Designing a minibinder against a DUF4424 protein

The target is a DUF4424 domain-containing protein from Bacteroidota: MKIFIGIFIGLMAITRIEAQPLTFYRESLNFEIDSSHFYVSGMYFLRNPNTKPGTTRILYPYVYETSQIETISVVNLLTMKKLDVLPVKKGHSFQLQVPGNDSVVLHIKYSHQHDGTRATYILTTTKFWHRPFDEADYTLRVKKGIVVEKLFLPPDTTWIDLDYIYYHWKRRNFMPESDFTIEFRPH

The starting binder: MTEDEFLEIASGASPDIAEILEDMFELAKKSGVGVWLLHVPNLPPKDEKALRKFFEAQERSRQ

Folding the sequences together gives this model.
């Protein structure tokens, strides 16, 4: 009898400790650098693996002060609804409610002025989501006249289209180990 | 999680990470739901530990 009571109490304690409510399993990020700005337009694929609906707040962090961030937009692409964003010192936050066994695809856009030499996007992710991305797709386009000196990884492909030089990375089962960094200079 | 638990966790982090942890703690209080980072910067081991402790305490409190 005492053993059953102890086991029951232990099982109730274990079942009350939940893993994080969502799985972030895929991203597709588009970056642009022109003479004055760094632009980000990304798609973020999350799902709720639990049978119960989940509500959580996501903090989207920057290396920069939030006051430098322009035109932030967060849209749920499955509902086409724009989410309300709340700033913190170095980030924006927004709330998600995802039905049990369902998904959300976020489209997040922003820009900021750059200093003419460097742009950084915080890319390291999967240690705290407890899995690598199933897929990660990155595209950078750089306005002609800007000299790229260093990229966070060698690109898979590079091409030119109109006024831009494009760099592309495709990864599977990918755990980013560094931030997305671009070092450059005007010519 | 209590303010005392938070302060102990934050005291183990670098200033930059303690700032993020403070923002997350205040957001969680204001919103009444757990807060998660979409992306996490590269962290030295002490900061990684502090962030893990934060998420563990947050999960426990949301039960």
């Amino acid at each position: 009898m005492k053993i059953f009571i102890g086991i029951f109490i232990g099982l109730m304690a274990i079942t009350r400790i939940e893993a994080q409510p969502l799985t972030f399993y895929r991203e597709s990020l588009n970056f642009e650098i022109d003479s004055s700005h760094f632009y980000v337009s990304g798609m973020y694929f999350l799902r709720n693996p639990n049978t119960k609906p989940g509500t959580t707040r996501i903090l989207y962090p920057y290396v920069y002060e939030t006051s430098q961030i322009e035109t932030i937009s967060v849209v749920n692409l499955l509902t086409m609804k724009k989410l309300d964003v709340l700033p913190v010192k170095k980030g924006h936050s927004f709330q998600l409610q995802v039905p049990g066994n369902d998904s959300v695809v976020l489209h997040i856009k922003y820009s900021h002025q750059h200093d003419g030499t460097r742009a950084t996007y915080i890319l390291t992710t999967t240690k705290f989501w407890h899995r690598p991305f199933d897929e990660a797709d990155y595209t950078l386009r750089v306005k002609k006249g800007i000299v790229v000196e260093k990229l966070f990884l060698p690109p898979d492909t590079t091409w030119i289209d109109l006024d831009y030089i494009y760099y592309h990375w495709k990864r599977r089962n990918f755990m980013p180990e560094s931030d997305f960094t671009i070092e450059f200079r005007p010519h | 999680m209590t303010e005392d638990e938070f302060l102990e966790i934050a005291s183990g982090a670098s200033p930059d990470i303690a700032e993020i942890l403070e923002d997350m703690f205040e957001l969680a209080k204001k919103s009444g739901v757990g807060v998660w980072l979409l992306h996490v910067p590269n962290l030295p081991p002490k900061d990684e530990k502090a962030l893990r402790k934060f998420f563990e305490a947050q999960e426990r409190s949301r039960q």

Every structure and binding effect described here is a computational prediction, not a measurement.

Q: What would you expect if the binder received Leu27Gly, Leu37Ala and Asn42Arg?

A: Expect much weaker binding, with no reliably modelled complex. Leu27 had rested against the target's Arg57, Val88 and Ser93, Leu37 against Leu59 and Pro61, and Asn42 had hydrogen-bonded to Thr124 and Glu177. Shrinking both leucines plausibly strips away hydrophobic contact, though no substitution can be blamed individually. The start remains the working design.

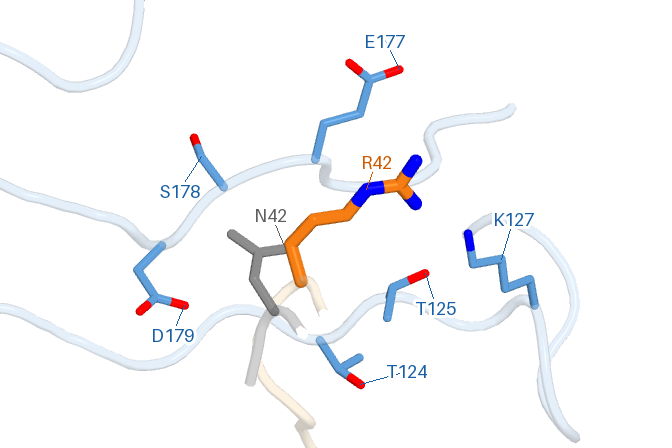
Asn42Arg near target Thr124, Glu177 and Asp179, with the old side chain gray, the new one orange and target residues blue. These views use one predicted model apiece and draw its polar contacts as dashes; the text follows the consensus of the predictions, so the two can differ.

Q: Would you say Trp36Lys makes the binder hold more tightly or more loosely?

A: More tightly, by prediction. This strand position keeps its backbone hydrogen bonds to the target's Arg57 and Leu59. Tryptophan lay against Gln20 and Pro21, whereas lysine lies along Trp129 and hydrogen-bonds to the Phe128 backbone. Its long chain and polar tip seem to suit that spot, despite hydrogen bonds lost at binder Gly34 and His39. This becomes the working design.

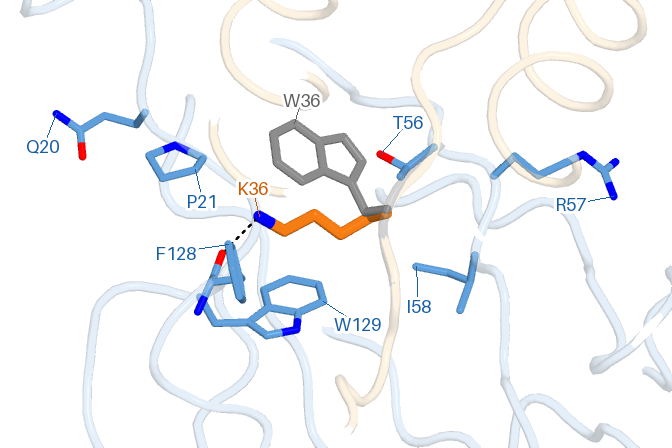
Trp36Lys with target Gln20, Pro21, Phe128 and Trp129.

Q: Up, down or flat: binding after Leu51Arg?

A: Predicted binding goes far down, and no dependable pose emerges. Leu51, in the binder's third helix, had leaned on the target's Phe128. A charged side chain probably fits poorly in that hydrophobic contact.

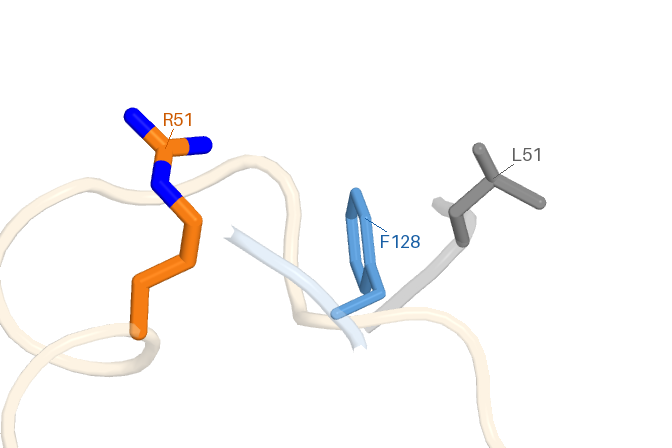
Leu51Arg overlaid on the earlier pose, beside target Phe128.

Q: What would you expect from Asp16Glu?

A: Expect much weaker binding, again without a trustworthy pose. Asp16, in the second helix, only grazed the target's Lys90, and glutamate keeps its charge. The contacts do not explain the drop.

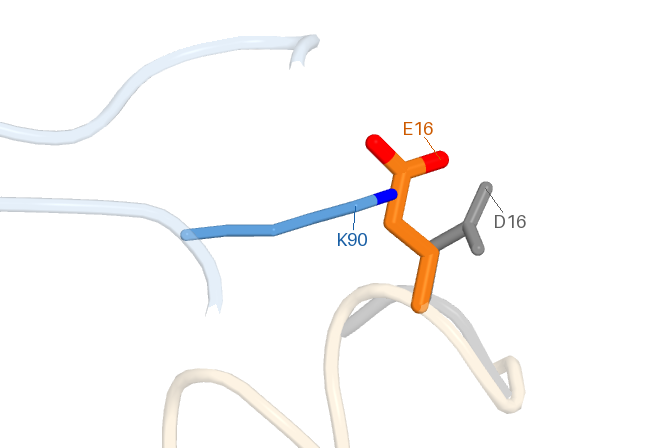
Asp16Glu overlaid on the earlier pose, beside target Lys90.

Q: Does a candidate with Leu37Met and Leu51Phe bind more tightly or more loosely than the working design?

A: More loosely, in the prediction. Met37 still touches the target's Leu59 and Pro61, Phe51 still meets Phe128, and binder Met24 gains contact with Leu59. The bulkier ring may fit less well, but the pair cannot be separated here.

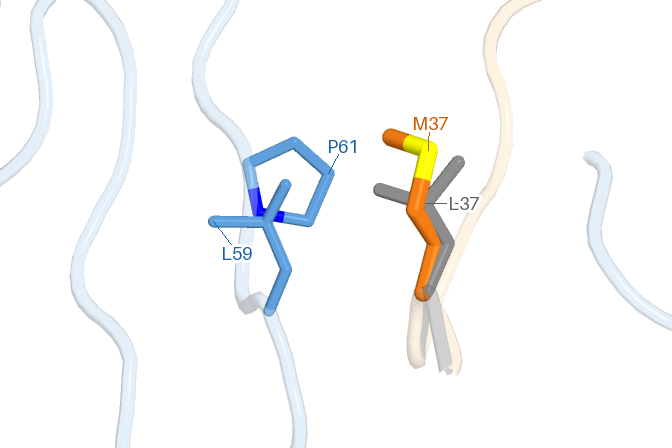
Leu37Met with target Leu59 and Pro61.

Q: Up, down or flat after Asp23Glu and Asn42Ser?

A: Down, as computed. Glu23 keeps aspartate's contact with the target's Val88 and its hydrogen bond to the Lys89 backbone, and lies closer against Lys89. Ser42 forms a backbone hydrogen bond to Thr124, which asparagine was by now only brushing. Nothing here accounts for the loss.

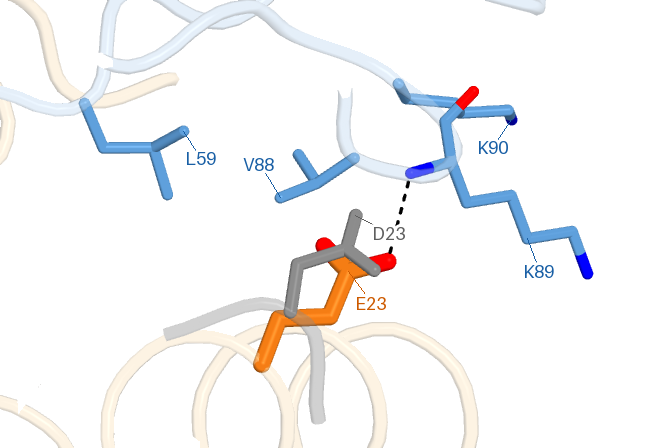
Asp23Glu with target Val88, Lys89 and Lys90.

Q: What should we expect from Leu37Asp, Leu38Arg and Glu48Asp together?

A: Expect far weaker binding, with no credible placement on the target. Leu37 had covered the target's Leu59 and Pro61, Leu38 had nestled among Phe24, Tyr44, Ile58 and Tyr60, and Glu48 had formed a salt bridge with Lys127. Burying charges in hydrophobic sites is usually costly, though the shortened acid could also be responsible.

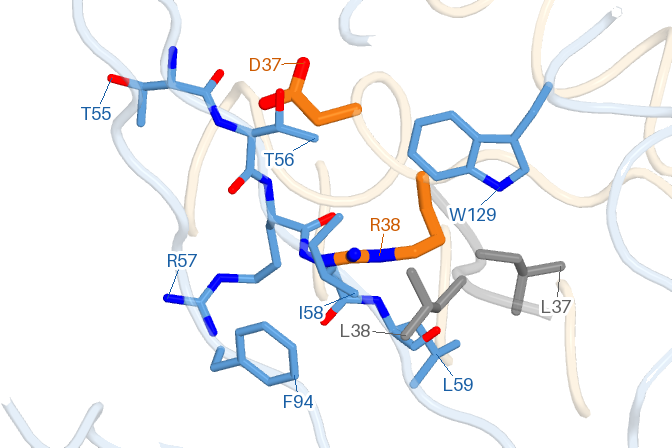
Leu37Asp and Leu38Arg overlaid on the earlier pose, near target Ile58, Leu59 and Trp129.

Q: Tighter or looser than the working design, with Ile20Tyr?

A: Looser, by prediction. Isoleucine, in the second helix, scarcely reached the target's Leu59. Tyrosine meets Pro61 and hydrogen-bonds to the Tyr62 backbone, while binder Glu22 gains a salt bridge to Lys89. These additions leave the decline unexplained.

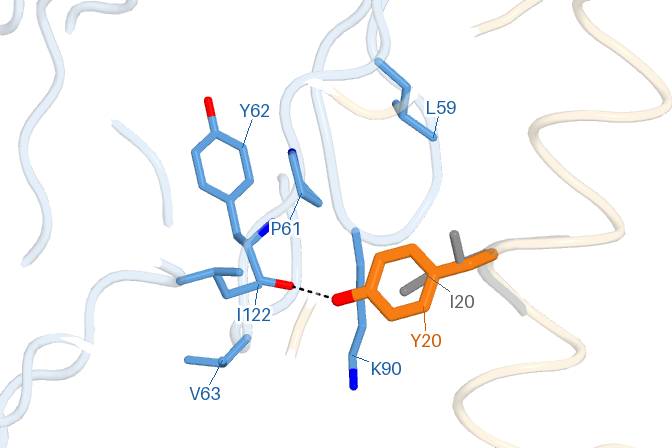
Ile20Tyr with target Leu59, Pro61 and Tyr62.

Q: Up, down or flat after His39Ile and Val40Ala?

A: Far down, in the model. His39, in the loop after the strand, had hydrogen-bonded to the target's Glu27 and Thr125. Isoleucine cannot, and it shifts from Phe24 and Tyr44 toward Tyr60 and Pro61. Ala40 retains valine's backbone pairing with Thr124 and contact with Phe128. A branched residue at 39 may crowd the site, or a smaller one at 40 may cover Phe128 less well.

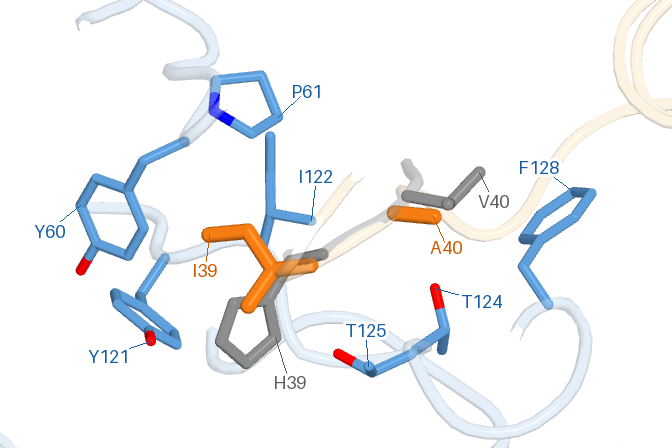
His39Ile and Val40Ala with target Tyr60, Pro61, Thr124 and Phe128.

Q: What would you expect if Gly34Pro, Leu37Met and Asn42Pro were applied?

A: Expect stronger binding. Pro34 preserves the backbone bond to the target's Arg57, Met37 keeps leucine's contacts, and Pro42 settles against Thr124 and Asp179, which asparagine merely skimmed. Binder Met24 and Glu48 also gain contact with target Leu59 and Phe128, respectively. The prolines may stiffen their loops in a useful shape, but the credit belongs to the set. All three enter the working design.

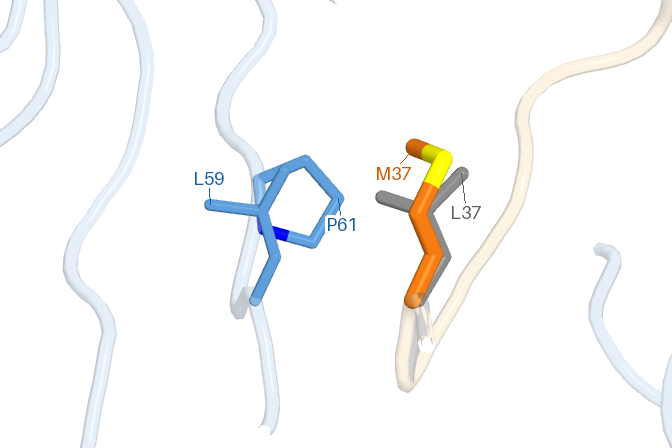
Leu37Met beside target Leu59 and Pro61.

Q: Would you tell me whether Asp23Asn with Pro42Leu tightens or loosens binding?

A: The prediction is looser binding. Asn23 loses aspartate's hydrogen bond to the target's Lys89 backbone and drifts from Val88. Leu42 trades proline's snug fit against Thr124 and Asp179 for a backbone bond to Thr124. Either removing a negative charge near lysines or freeing the loop could be the cause.

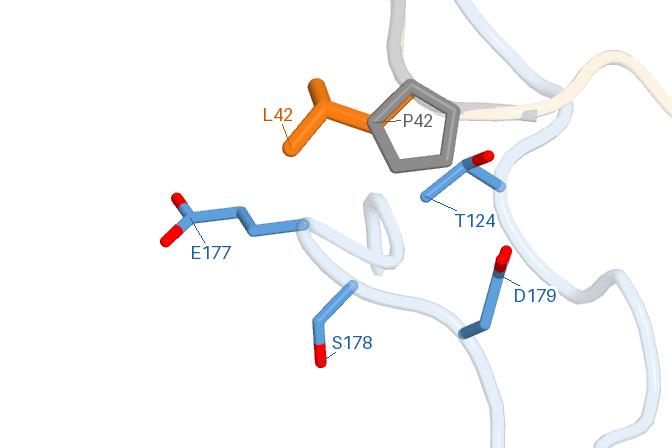
Pro42Leu with target Thr124, Ser178 and Asp179.

Q: Up, down or flat after Ile20Tyr and Ser61Ala?

A: Up, as predicted, and both join the working design. Tyr20 again reaches the target's Pro61 and Tyr62 backbone, and now lies against Lys90 too. Lys90 also gains a salt bridge from binder Glu19 and a hydrogen bond to its backbone from Asp23. Binder position 61 has no lasting target contact either way, though alanine may steady the third helix. Since tyrosine alone lowered predicted binding earlier, the gain may depend on Ala61 or on the intervening substitutions.

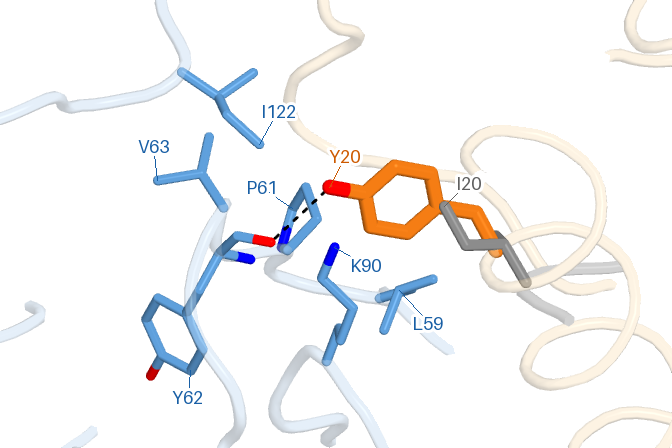
Ile20Tyr with target Pro61, Tyr62 and Lys90.

Q: What would you expect from Lys30Glu and His39Gly?

A: Expect roughly unchanged binding, so the working design stands. Lys30 had no regular target partner, and Glu30 only skims the target's Leu86. Gly39 gives up histidine's hydrogen bonds to Glu27 and Thr125 and its close fit among the aromatic rings. Such losses would normally be expected to cost more.

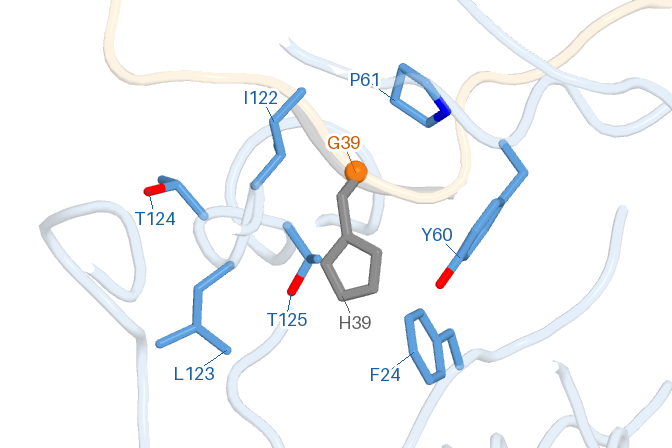
His39Gly with target Phe24, Ile122 and Thr125.

Q: Does the binder hold more tightly or more loosely with Lys36Leu, Leu38Pro and Phe55Ser?

A: Much more loosely, by prediction. Leu36 gains hydrophobic contacts but loses the hydrogen bond to the target's Phe128. Pro38, lacking an amide hydrogen, no longer pairs with Leu59, and it leaves Tyr44 and Tyr60. Ser55 touches Trp129 where phenylalanine covered Phe128. Disrupted backbone pairing is one plausible cause among several.

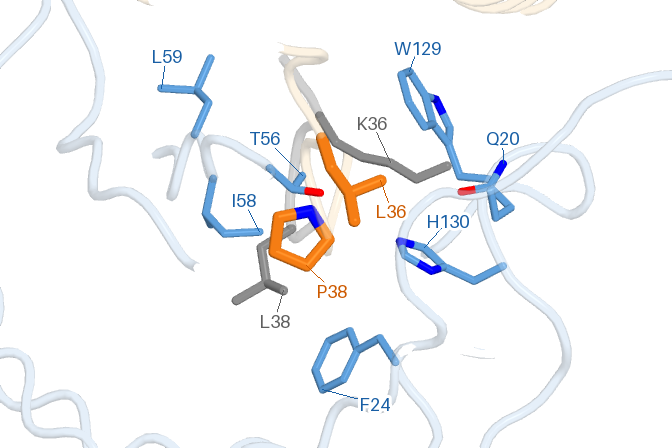
Lys36Leu and Leu38Pro with target Phe24, Ile58, Leu59 and Trp129.

Q: Up, down or flat after Glu48Asp alone?

A: Far down in the prediction, which yields no reliable pose. Glu48 had reached from the third helix to form a salt bridge with the target's Lys127. Aspartate carries the same charge but is one carbon shorter, which suggests that reach matters.

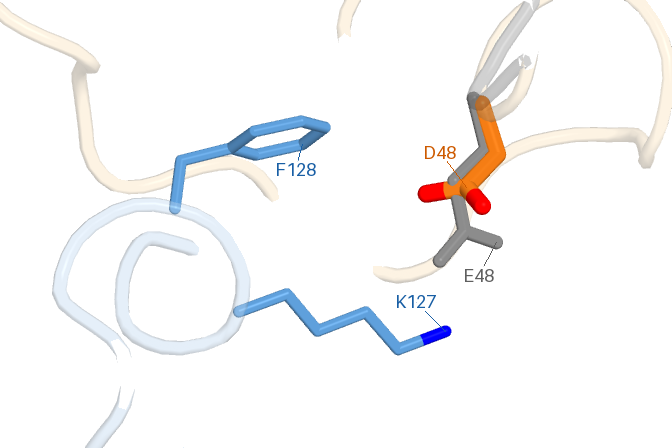
Glu48Asp overlaid on the earlier pose, beside target Lys127 and Phe128.

Q: What should we expect from Asp16Glu with His39Gly?

A: Expect about the same binding, and the working design stays. Glu16 just brushes the target's Lys90, where aspartate had no stable contact, and Gly39 again sheds histidine's interactions. The earlier drop with Asp16Glu therefore seems specific to that design.

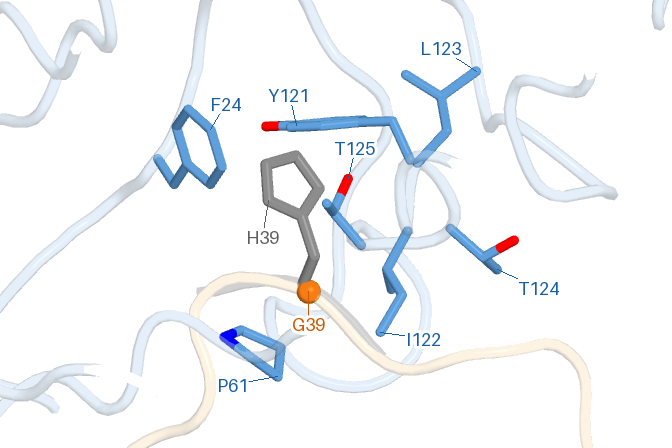
His39Gly with target Tyr121, Ile122 and Thr125.

Q: Tighter or looser, with Asp23Tyr and Met24Asn?

A: Far looser, as computed, with no convincing complex. Asp23 had hydrogen-bonded to the backbone of the target's Lys89 and Lys90, and Met24 had rested on Leu59. A bulky ring replacing the acid, a polar amide facing leucine, or both may unseat the second helix.

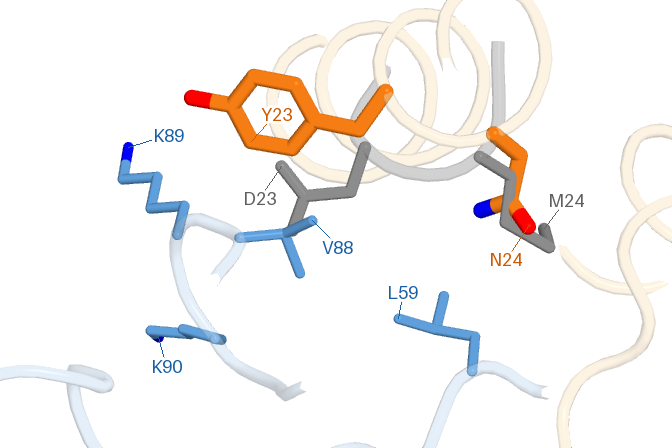
Asp23Tyr and Met24Asn with target Leu59, Val88, Lys89 and Lys90.

Q: Up, down or flat after His39Gly alone?

A: Flat, by prediction, so histidine stays. Glycine only grazes the target's Pro61, Ile122, Thr124 and Thr125. Histidine's many contacts thus appear dispensable here, perhaps because burying its polar ring costs about what they repay. The earlier drop with His39Ile and Val40Ala probably had a cause beyond losing histidine.

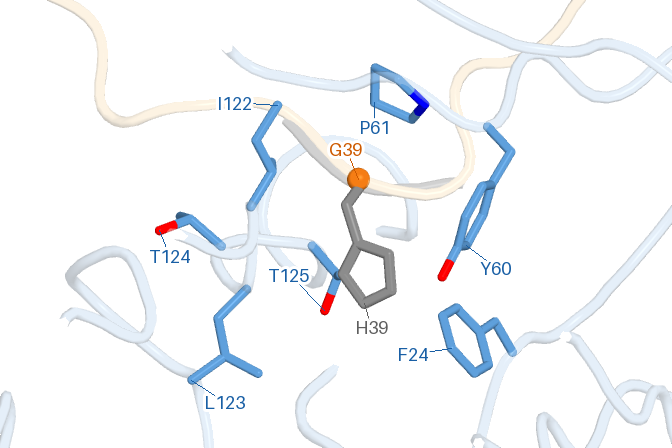
His39Gly with target Phe24, Pro61, Thr124 and Thr125.

The best design overall carries Ile20Tyr, Gly34Pro, Trp36Lys, Leu37Met, Asn42Pro and Ser61Ala. It has a confidently modelled interface and is predicted to bind far better than the start.

Its sequence: MTEDEFLEIASGASPDIAEYLEDMFELAKKSGVPVKMLHVPPLPPKDEKALRKFFEAQERARQ

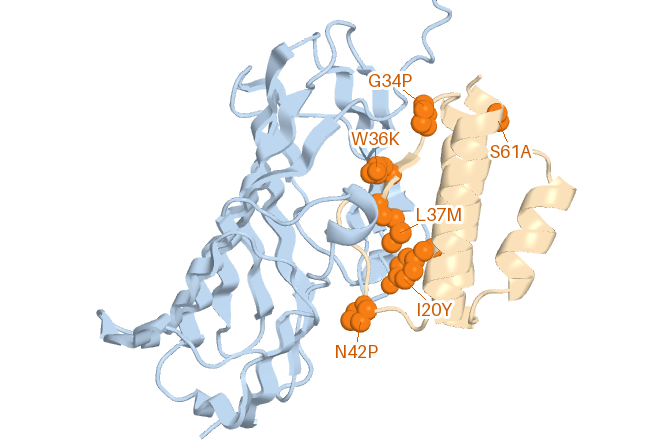
The final complex, with the target pale blue, the binder pale orange and side chains that differ from the start as orange spheres.

What does this target want? The predictions favor a binder whose backbone pairs with target Arg57, Leu59 and Thr124 through positions 34 to 40. They prefer lysine to tryptophan at binder position 36 and, judging from combined substitutions, favor hydrophobic residues at 37 and 38 and accommodate prolines at 34 and 42. Position 39 accepts histidine or glycine.

In the binder's third helix, they favor Glu48 reaching target Lys127, and Leu51 and Phe55 covering target Phe128. In the second, the favored arrangement has hydrophobic residues at 24 and 27 against target Leu59, and Glu19 and Asp23 beside target Lys89 and Lys90, with Tyr20 favored only in context.

The predictions argue against arginine at binder position 51 and aspartate at 48. Less conclusively, they discourage charges at 37 and 38, proline at 38, and replacing Asp23. Extra contacts alone do not guarantee stronger predicted binding.